Client: The target is the bacterial medium/long-chain acyl-CoA thioesterase YigI: MGDFDIREQIQASLDASPFAVFCGFRAEEADKAAGRLVLRMPMRPDMERLADSGQMHGGPIACLIDTAGCYAATLVLGHGVPTINFRTDYLRPVIDSGLTAVAVVRRAGRTVTVADVDVFDDRERLVATGRATFGSRAG

The starting nanobody is: EVQLVESGGGLVQPGRSLTLSCAASGFSLRFAYMGWYRQAPGKQRELVAAIFGARTDYADSVKGRFTISRDNAKNSIYLQMNSLRPEDTALYYCAAGPSADSGFKYWGQGTQVTVSS

The predicted pose of the binder on its target:
């Protein structure tokens, strides 16, 4: 049993999910001690709100927040968890940009785990934020 | 282990400039909430400047004179201090948190800045 890279383990889990592969999620950083995950999502044509607009639809953004929060919780808890709810605040239109989500676990309780997620565009502007609540038990 | 190491402090004359550096290890500064604090003798520690993504914020007492910046490749933040005044004399601390909502969890040991004739 050698050492393993927790970021690579998170990426392997994402790669096993057809929907995560469809979104192109890439785990860029994972820090179990800080309860922090950095997740990248590229811009893809199928994510456009309107054809040829370059503007990303809010759906992929919400999905990124849910997924980044979920995997941050997984990083801390050591197993996958179900989403109870999450909130997305859209702060700035996303034009011609991929996104980077930074998820941080606020509290990992026995029953519920809460994570905050900040989403940045390629110019490092905050474009969305959210809070997600997960069941702490494997789900 | 997360470590923040400040450098660049020293004794300078009023009106001169100084650049502080804070190098992080064990923690990525990209999109982290980072700040510079200072504490003068007999005073409470105060926030001087903060950086979060592309956003920067400054205390009113340093606006226009101090600039915070981040170099992700060097995993470092900087504080450029221009037009230094005796009132800027303090121990300057680098601080970090994983996000704005997490607060500052990590602190450096500080670097002394003394502005005197």
């Amino acid at each position: 049993m050698g050492d393993f890279d927790i970021r690579e383990q998170i990426q392997a889990s994402l790669d096993a999910s057809p929907f995560a592969v469809f979104c192109g999620f890439r785990a860029e950083e994972a820090d179990k001690a800080a309860g922090r995950l950095v997740l990248r999502m590229p811009m893809r044509p199928d994510m456009e709100r309107l054809a040829d607009s370059g503007q990303m639809h809010g759906g992929p953004i919400a999905c990124l927040i849910d997924t980044a929060g979920c995997y941050a919780a997984t990083l801390v808890l050591g197993h996958g968890v179900p989403t109870i709810n999450f909130r997305t605040d859209y702060l700035r239109p996303v034009i011609d940009s991929g996104l980077t989500a930074v998820a941080v676990v606020r509290r990992a309780g026995r029953t519920v785990t809460v994570a905050d997620v900040d989403v940045f565009d390629d110019r490092e502007r905050l474009v969305a934020t959210g809070r997600a609540t997960f069941g702490s038990r494997a789900g | 282990e997360v470590q923040l190491v400040e450098s660049g402090g020293g004794l300078v004359q009023p009106g001169r400039s100084l650049t502080l550096s804070c190098a992080a290890s064990g923690f990525s500064l990209r999109f982290a909430y980072m700040g510079w604090y200072r504490q003068a003798p007999g005073k409470q520690r105060e926030l001087v400047a903060a950086i979060f993504g592309a956003r920067t914020d400054y205390a009113d007492s340093v606006k226009g004179r101090f600039t915070i910046s981040r170099d992700n490749a060097k995993n470092s933040i900087y504080l450029q201090m221009n037009s230094l005044r005796p009132e800027d004399t303090a121990l300057y601390y680098c601080a970090a948190g994983p996000s704005a909502d997490s607060g500052f969890k990590y602190w450096g040991q500080g670097t002394q800045v003394t502005v005197s004739s």

Consultant: None of these binders has been made or tested; all structures and binding effects are predictions.

Client: Numbering sequentially along each chain, binder A54 in CDR2 lies against target E124 and R125, with a backbone-to-backbone hydrogen bond to E124. Does the A54D mutant hold the target more tightly?

Consultant: Seemingly not; its predicted grip loosens, and it has no reliable pose. A carboxylate beside target E124 may be repelled.

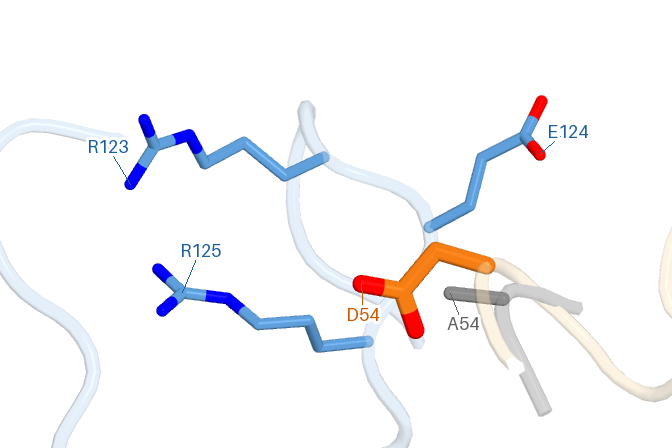
A54D beside target R123, E124 and R125, with the old side chain gray, the new one orange and target residues blue. Each close-up shows one of several predicted models, with close polar atoms joined by dashes; some don't hold up in repeat predictions, and the text doesn't count them.

Client: Binder R30 in CDR1 makes a salt bridge with target E28 and a backbone hydrogen bond to R36, while binder F52 in CDR2 rests on target D118 and F120. Is R30K with F52I favourable for binding?

Consultant: Unfavourable, by prediction, with the new contacts uncertain. Lysine keeps the charge and isoleucine stays hydrophobic, so shape may matter at either position.

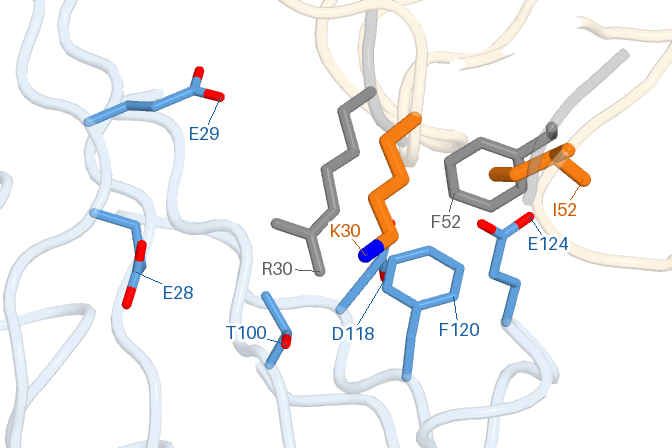
R30K and F52I with target E28, E29, T100, D118, F120 and E124.

Client: Binder F31 nestles among target T100, V102, F120 and E124. Is F31E harmful or helpful to the complex?

Consultant: Harmful in the model, and no convincing pose emerges. This largely nonpolar patch probably resists burying a charge, especially beside target E124.

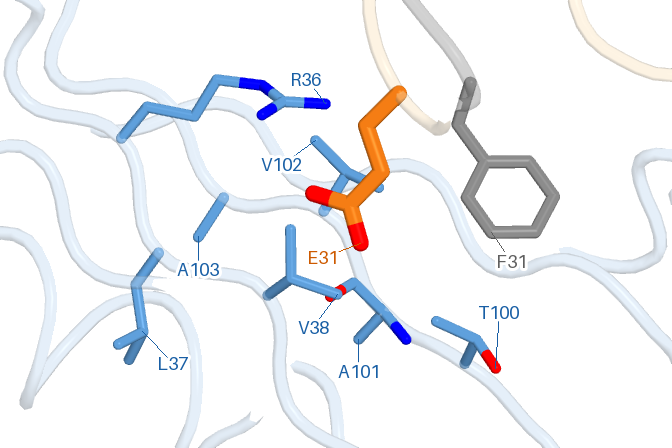
F31E overlaid on the parent's pose, near target R36, T100 and V102.

Client: F27L changes a CDR1 residue without lasting target contact, and R30G removes the arginine paired with target E28. Does binding rise with both?

Consultant: No, predicted binding falls, and the placement is unclear. Glycine cannot form the salt bridge, and either replacement could unsettle the loop.

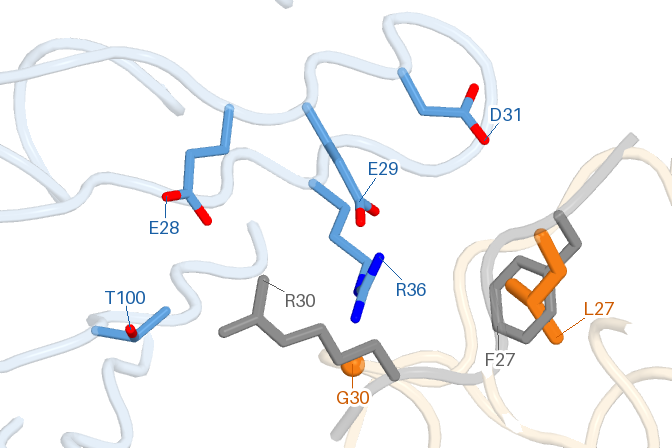
F27L and R30G overlaid on the parent's pose, near target E28, E29 and R36.

Client: Could you check whether A54N, at the alanine against target E124 and R125, makes a stronger partner than the parent sequence?

Consultant: A weaker one is predicted, with no dependable pose. Since neutral asparagine fares poorly too, size or polarity may matter here beyond aspartate's charge.

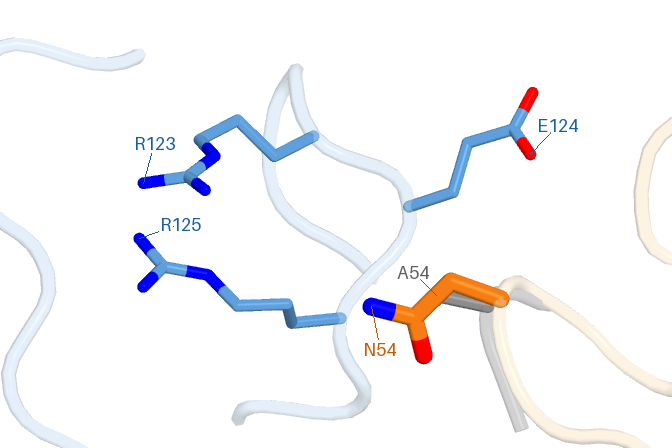
A54N beside target R123, E124 and R125.

Client: Binder S28 hydrogen-bonds to target E29, and binder F52 covers target D118 and F120. Do S28K and F52R together tighten the hold?

Consultant: Seemingly not; the modelled hold loosens despite the nearby acidic residues, and the pose is unresolved. Losing the ring or the serine's bond could be responsible.

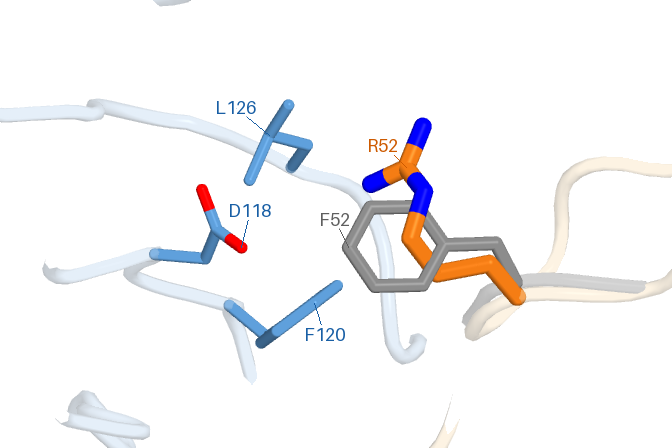
F52R overlaid on the parent's pose, with target D118, F120 and L126.

Client: In CDR3, P98 leans on target V104, while binder F104 has no consistent contact. Is P98V with F104L favourable or unfavourable?

Consultant: Neither; the prediction looks neutral. The pose is too uncertain to say why, and the starting design remains the parent sequence.

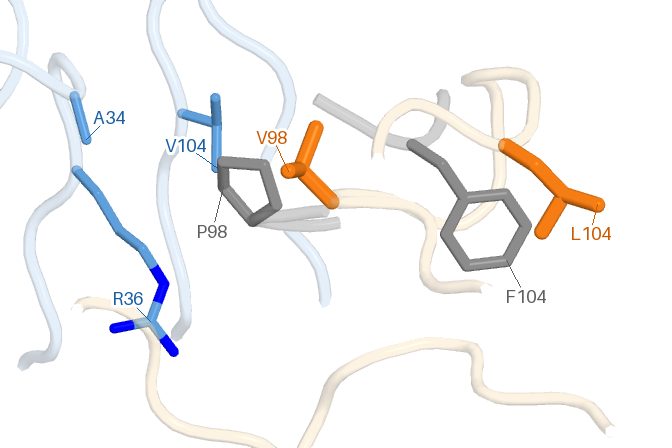
P98V and F104L with target A34, R36 and V104.

Client: Binder A32 in CDR1 only grazes target R36, and A100 in CDR3 makes no regular contact. Is A32H with A100R harmful or helpful?

Consultant: Helpful, by prediction, so this mutant becomes the parent sequence. H32 settles against target R36 while binder R100 stays unengaged, suggesting that histidine contributes, though the pair leaves that open.

Contacts also shift elsewhere. Binder R30 trades its links to target E28 and R36 for a salt bridge with E124, and binder S28 releases target E29. Binder F31 gains a backbone hydrogen bond to target R36, and binder S99 meets target V104.

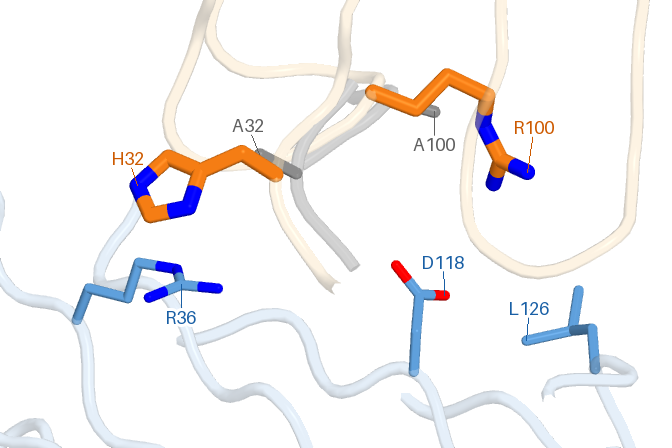
A32H and A100R with target R36, D118 and L126.

Client: Besides that backbone bond, binder F31 still touches target T100, V102, F120 and E124. Does binding rise after F31Y?

Consultant: No, computed binding falls, with no trustworthy pose. As with glutamate, the patch may be a poor home for a polar group, even a single hydroxyl.

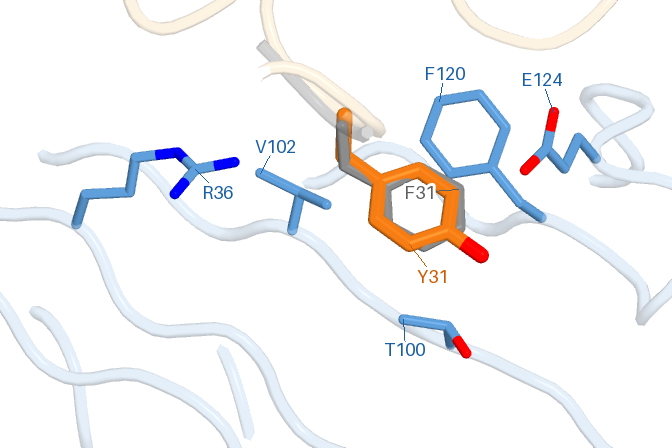
F31Y among target R36, T100, V102, F120 and E124.

Client: S102 in CDR3 brushes target V104 and R106. Could you check whether S102I gives the target a stronger partner?

Consultant: A weaker one is expected. Isoleucine does pack against target V104, so the contacts don't explain the loss.

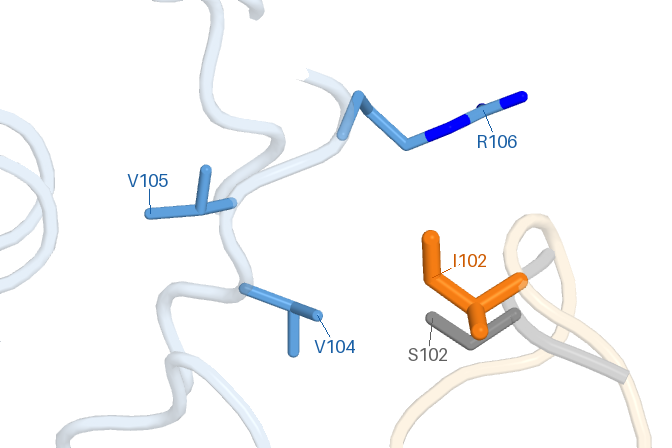
S102I beside target V104, V105 and R106.

Client: Binder H32 rests on target R36, and binder F52 on target D118 and F120. Does the mutant with H32N and F52Y hold on more tightly?

Consultant: Seemingly not; its predicted grip stays similar, and the parent sequence stands. Y52 keeps the packing and adds a hydrogen bond to target D118, but N32 scarcely reaches target R36. A gain and a loss may cancel.

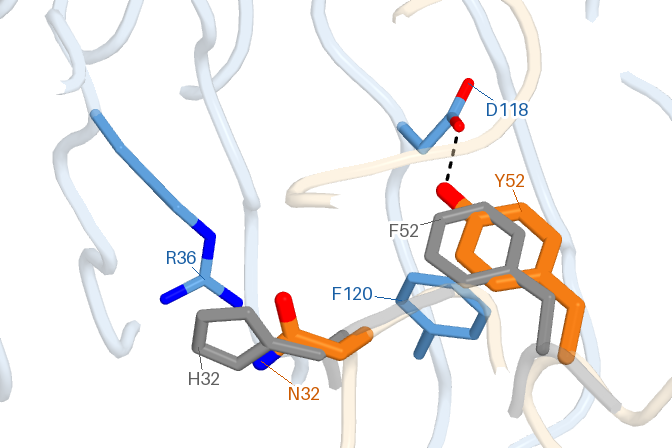
H32N and F52Y with target R36, D118 and F120.

Client: H32G removes the ring lying against target R36. Is that favourable or unfavourable?

Consultant: Strongly unfavourable in the prediction, with no settled pose. Glycine offers no side chain for packing and may make CDR1 too flexible.

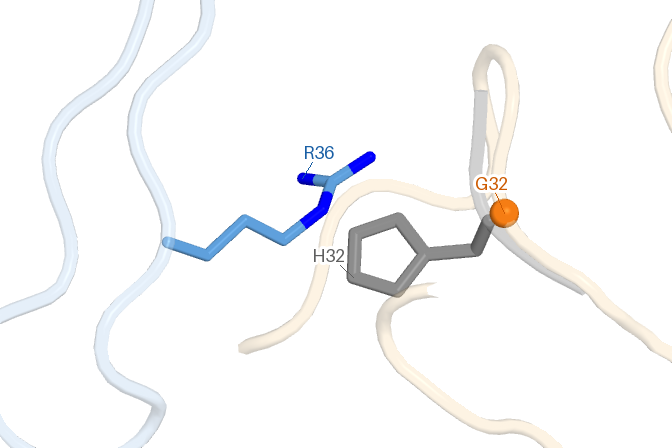
H32G beside target R36.

Client: Binder R30 lies against target E124 in a salt bridge, and binder S99 contacts target V104. Is R30V with S99V harmful or helpful?

Consultant: Very harmful, as modelled, and the new contacts are unclear. Losing the charge pair is a plausible cause, though branched valine could distort either loop.

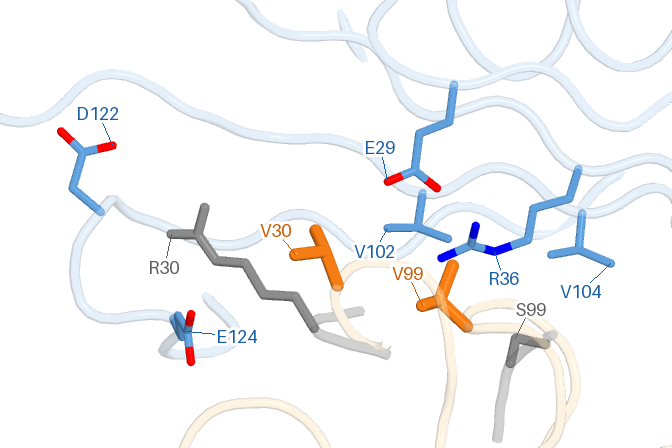
R30V and S99V overlaid on the parent's pose, near target R36, V104 and E124.

Client: H32Q puts an amide in place of the ring on target R36. Does binding rise?

Consultant: No, predicted binding falls steeply, without a reliable pose. A flexible amide apparently cannot stand in for the flat ring, which fits asparagine's faint contact.

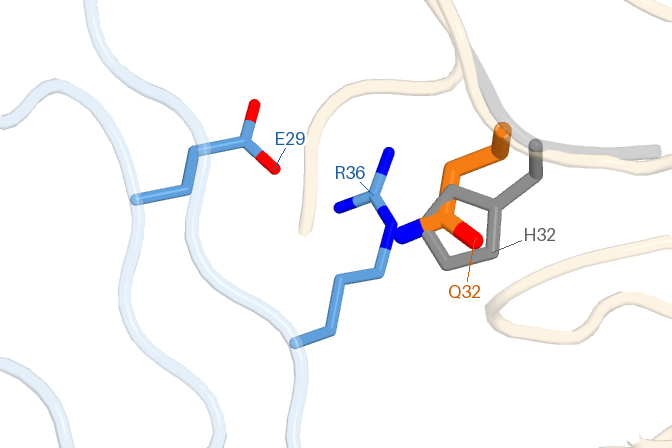
H32Q with target E29 and R36.

Client: Could you check whether H32R, at that same contact with target R36, makes a stronger partner than the parent sequence?

Consultant: A weaker one, by prediction, though the drop is smaller than with glycine or glutamine. Its placement is doubtful, but a long, positive side chain probably sits poorly beside another arginine.

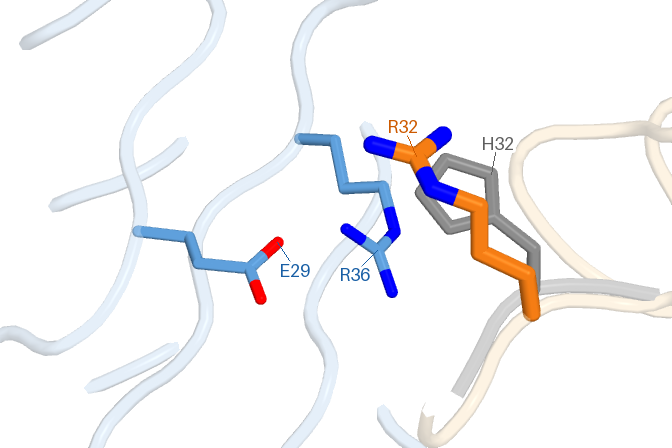
H32R with target E29 and R36.

Client: Binder F52 sits against target D118 and F120. Does the mutant with F52Y alone hold on more tightly?

Consultant: Seemingly yes; its predicted grip is far tighter, and it becomes the parent sequence. Tyrosine preserves the packing and hydrogen-bonds to target D118, although binder S99 leaves target V104. A ring bearing a hydroxyl likely suits this aromatic and acidic pair. It also implies that H32N masked the benefit earlier.

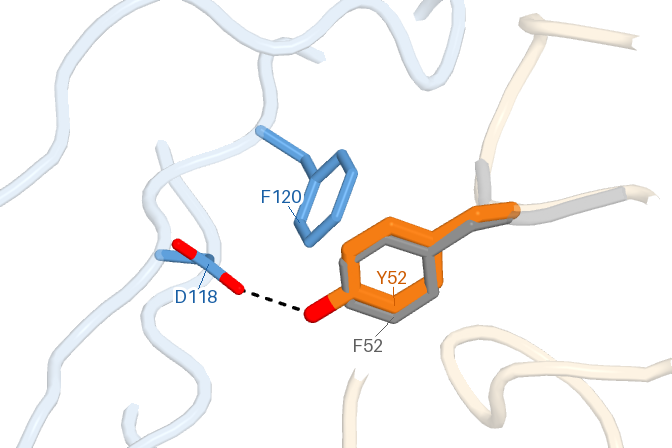
F52Y against target D118 and F120.

Client: Binder H32 now hydrogen-bonds to target R36 as well as lying against it. Binder A54 still touches target E124 and R125, with its backbone bond to E124. Is H32Y with A54D favourable or unfavourable?

Consultant: Strongly unfavourable, by prediction. Y32 touches target R36 without the hydrogen bond, D54 keeps alanine's contacts, and binder S99 returns to target V104. The lost bond may matter, as may an acid beside target E124, since A54D also hurts alone.

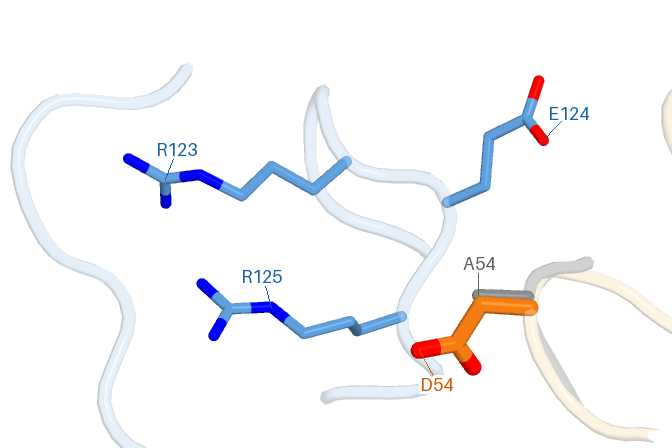
A54D beside target R123, E124 and R125.

Client: Which design is best overall?

Consultant: The one carrying A32H, F52Y and A100R, which has a confidently modelled interface and is predicted to bind far better than the start: EVQLVESGGGLVQPGRSLTLSCAASGFSLRFHYMGWYRQAPGKQRELVAAIYGARTDYADSVKGRFTISRDNAKNSIYLQMNSLRPEDTALYYCAAGPSRDSGFKYWGQGTQVTVSS

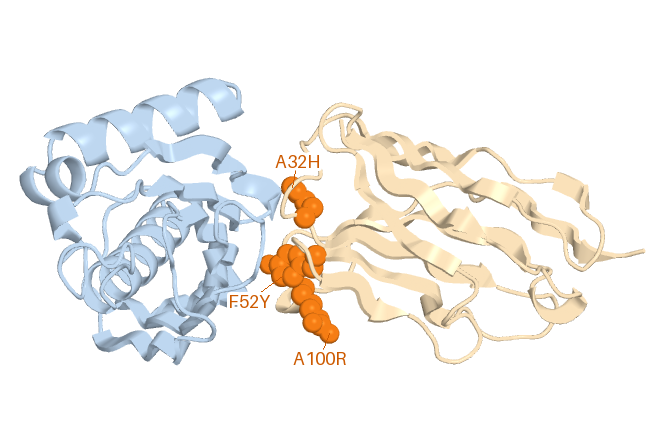
The final complex, with the target pale blue, the binder pale orange and the side chains changed by A32H, F52Y and A100R as orange spheres.

Client: What does this target want from a binder?

Consultant: The predictions favour three binder rings against the target's strands. F31 supplies a nonpolar surface for target T100, V102 and F120. H32 both packs and hydrogen-bonds with target R36. Y52 covers target D118 and F120 while hydrogen-bonding to the aspartate.

At the target's E124 loop, they favour a small alanine at binder position 54. The best model also has binder R30 and framework R70 in salt bridges with E124, and framework N72 hydrogen-bonded to it. From CDR3, P98 touches target V104, and P98 and D101 make backbone hydrogen bonds to target R36 and R106, respectively. No mutant isolates those contributions, or that of binder R100.

On the binder, the predictions argue against glutamate or tyrosine at 31, glycine, amides or arginine at 32, aspartate or asparagine at 54, and isoleucine at 102. Keeping R30 and a ring at 52 also looks prudent, though that evidence comes from paired replacements.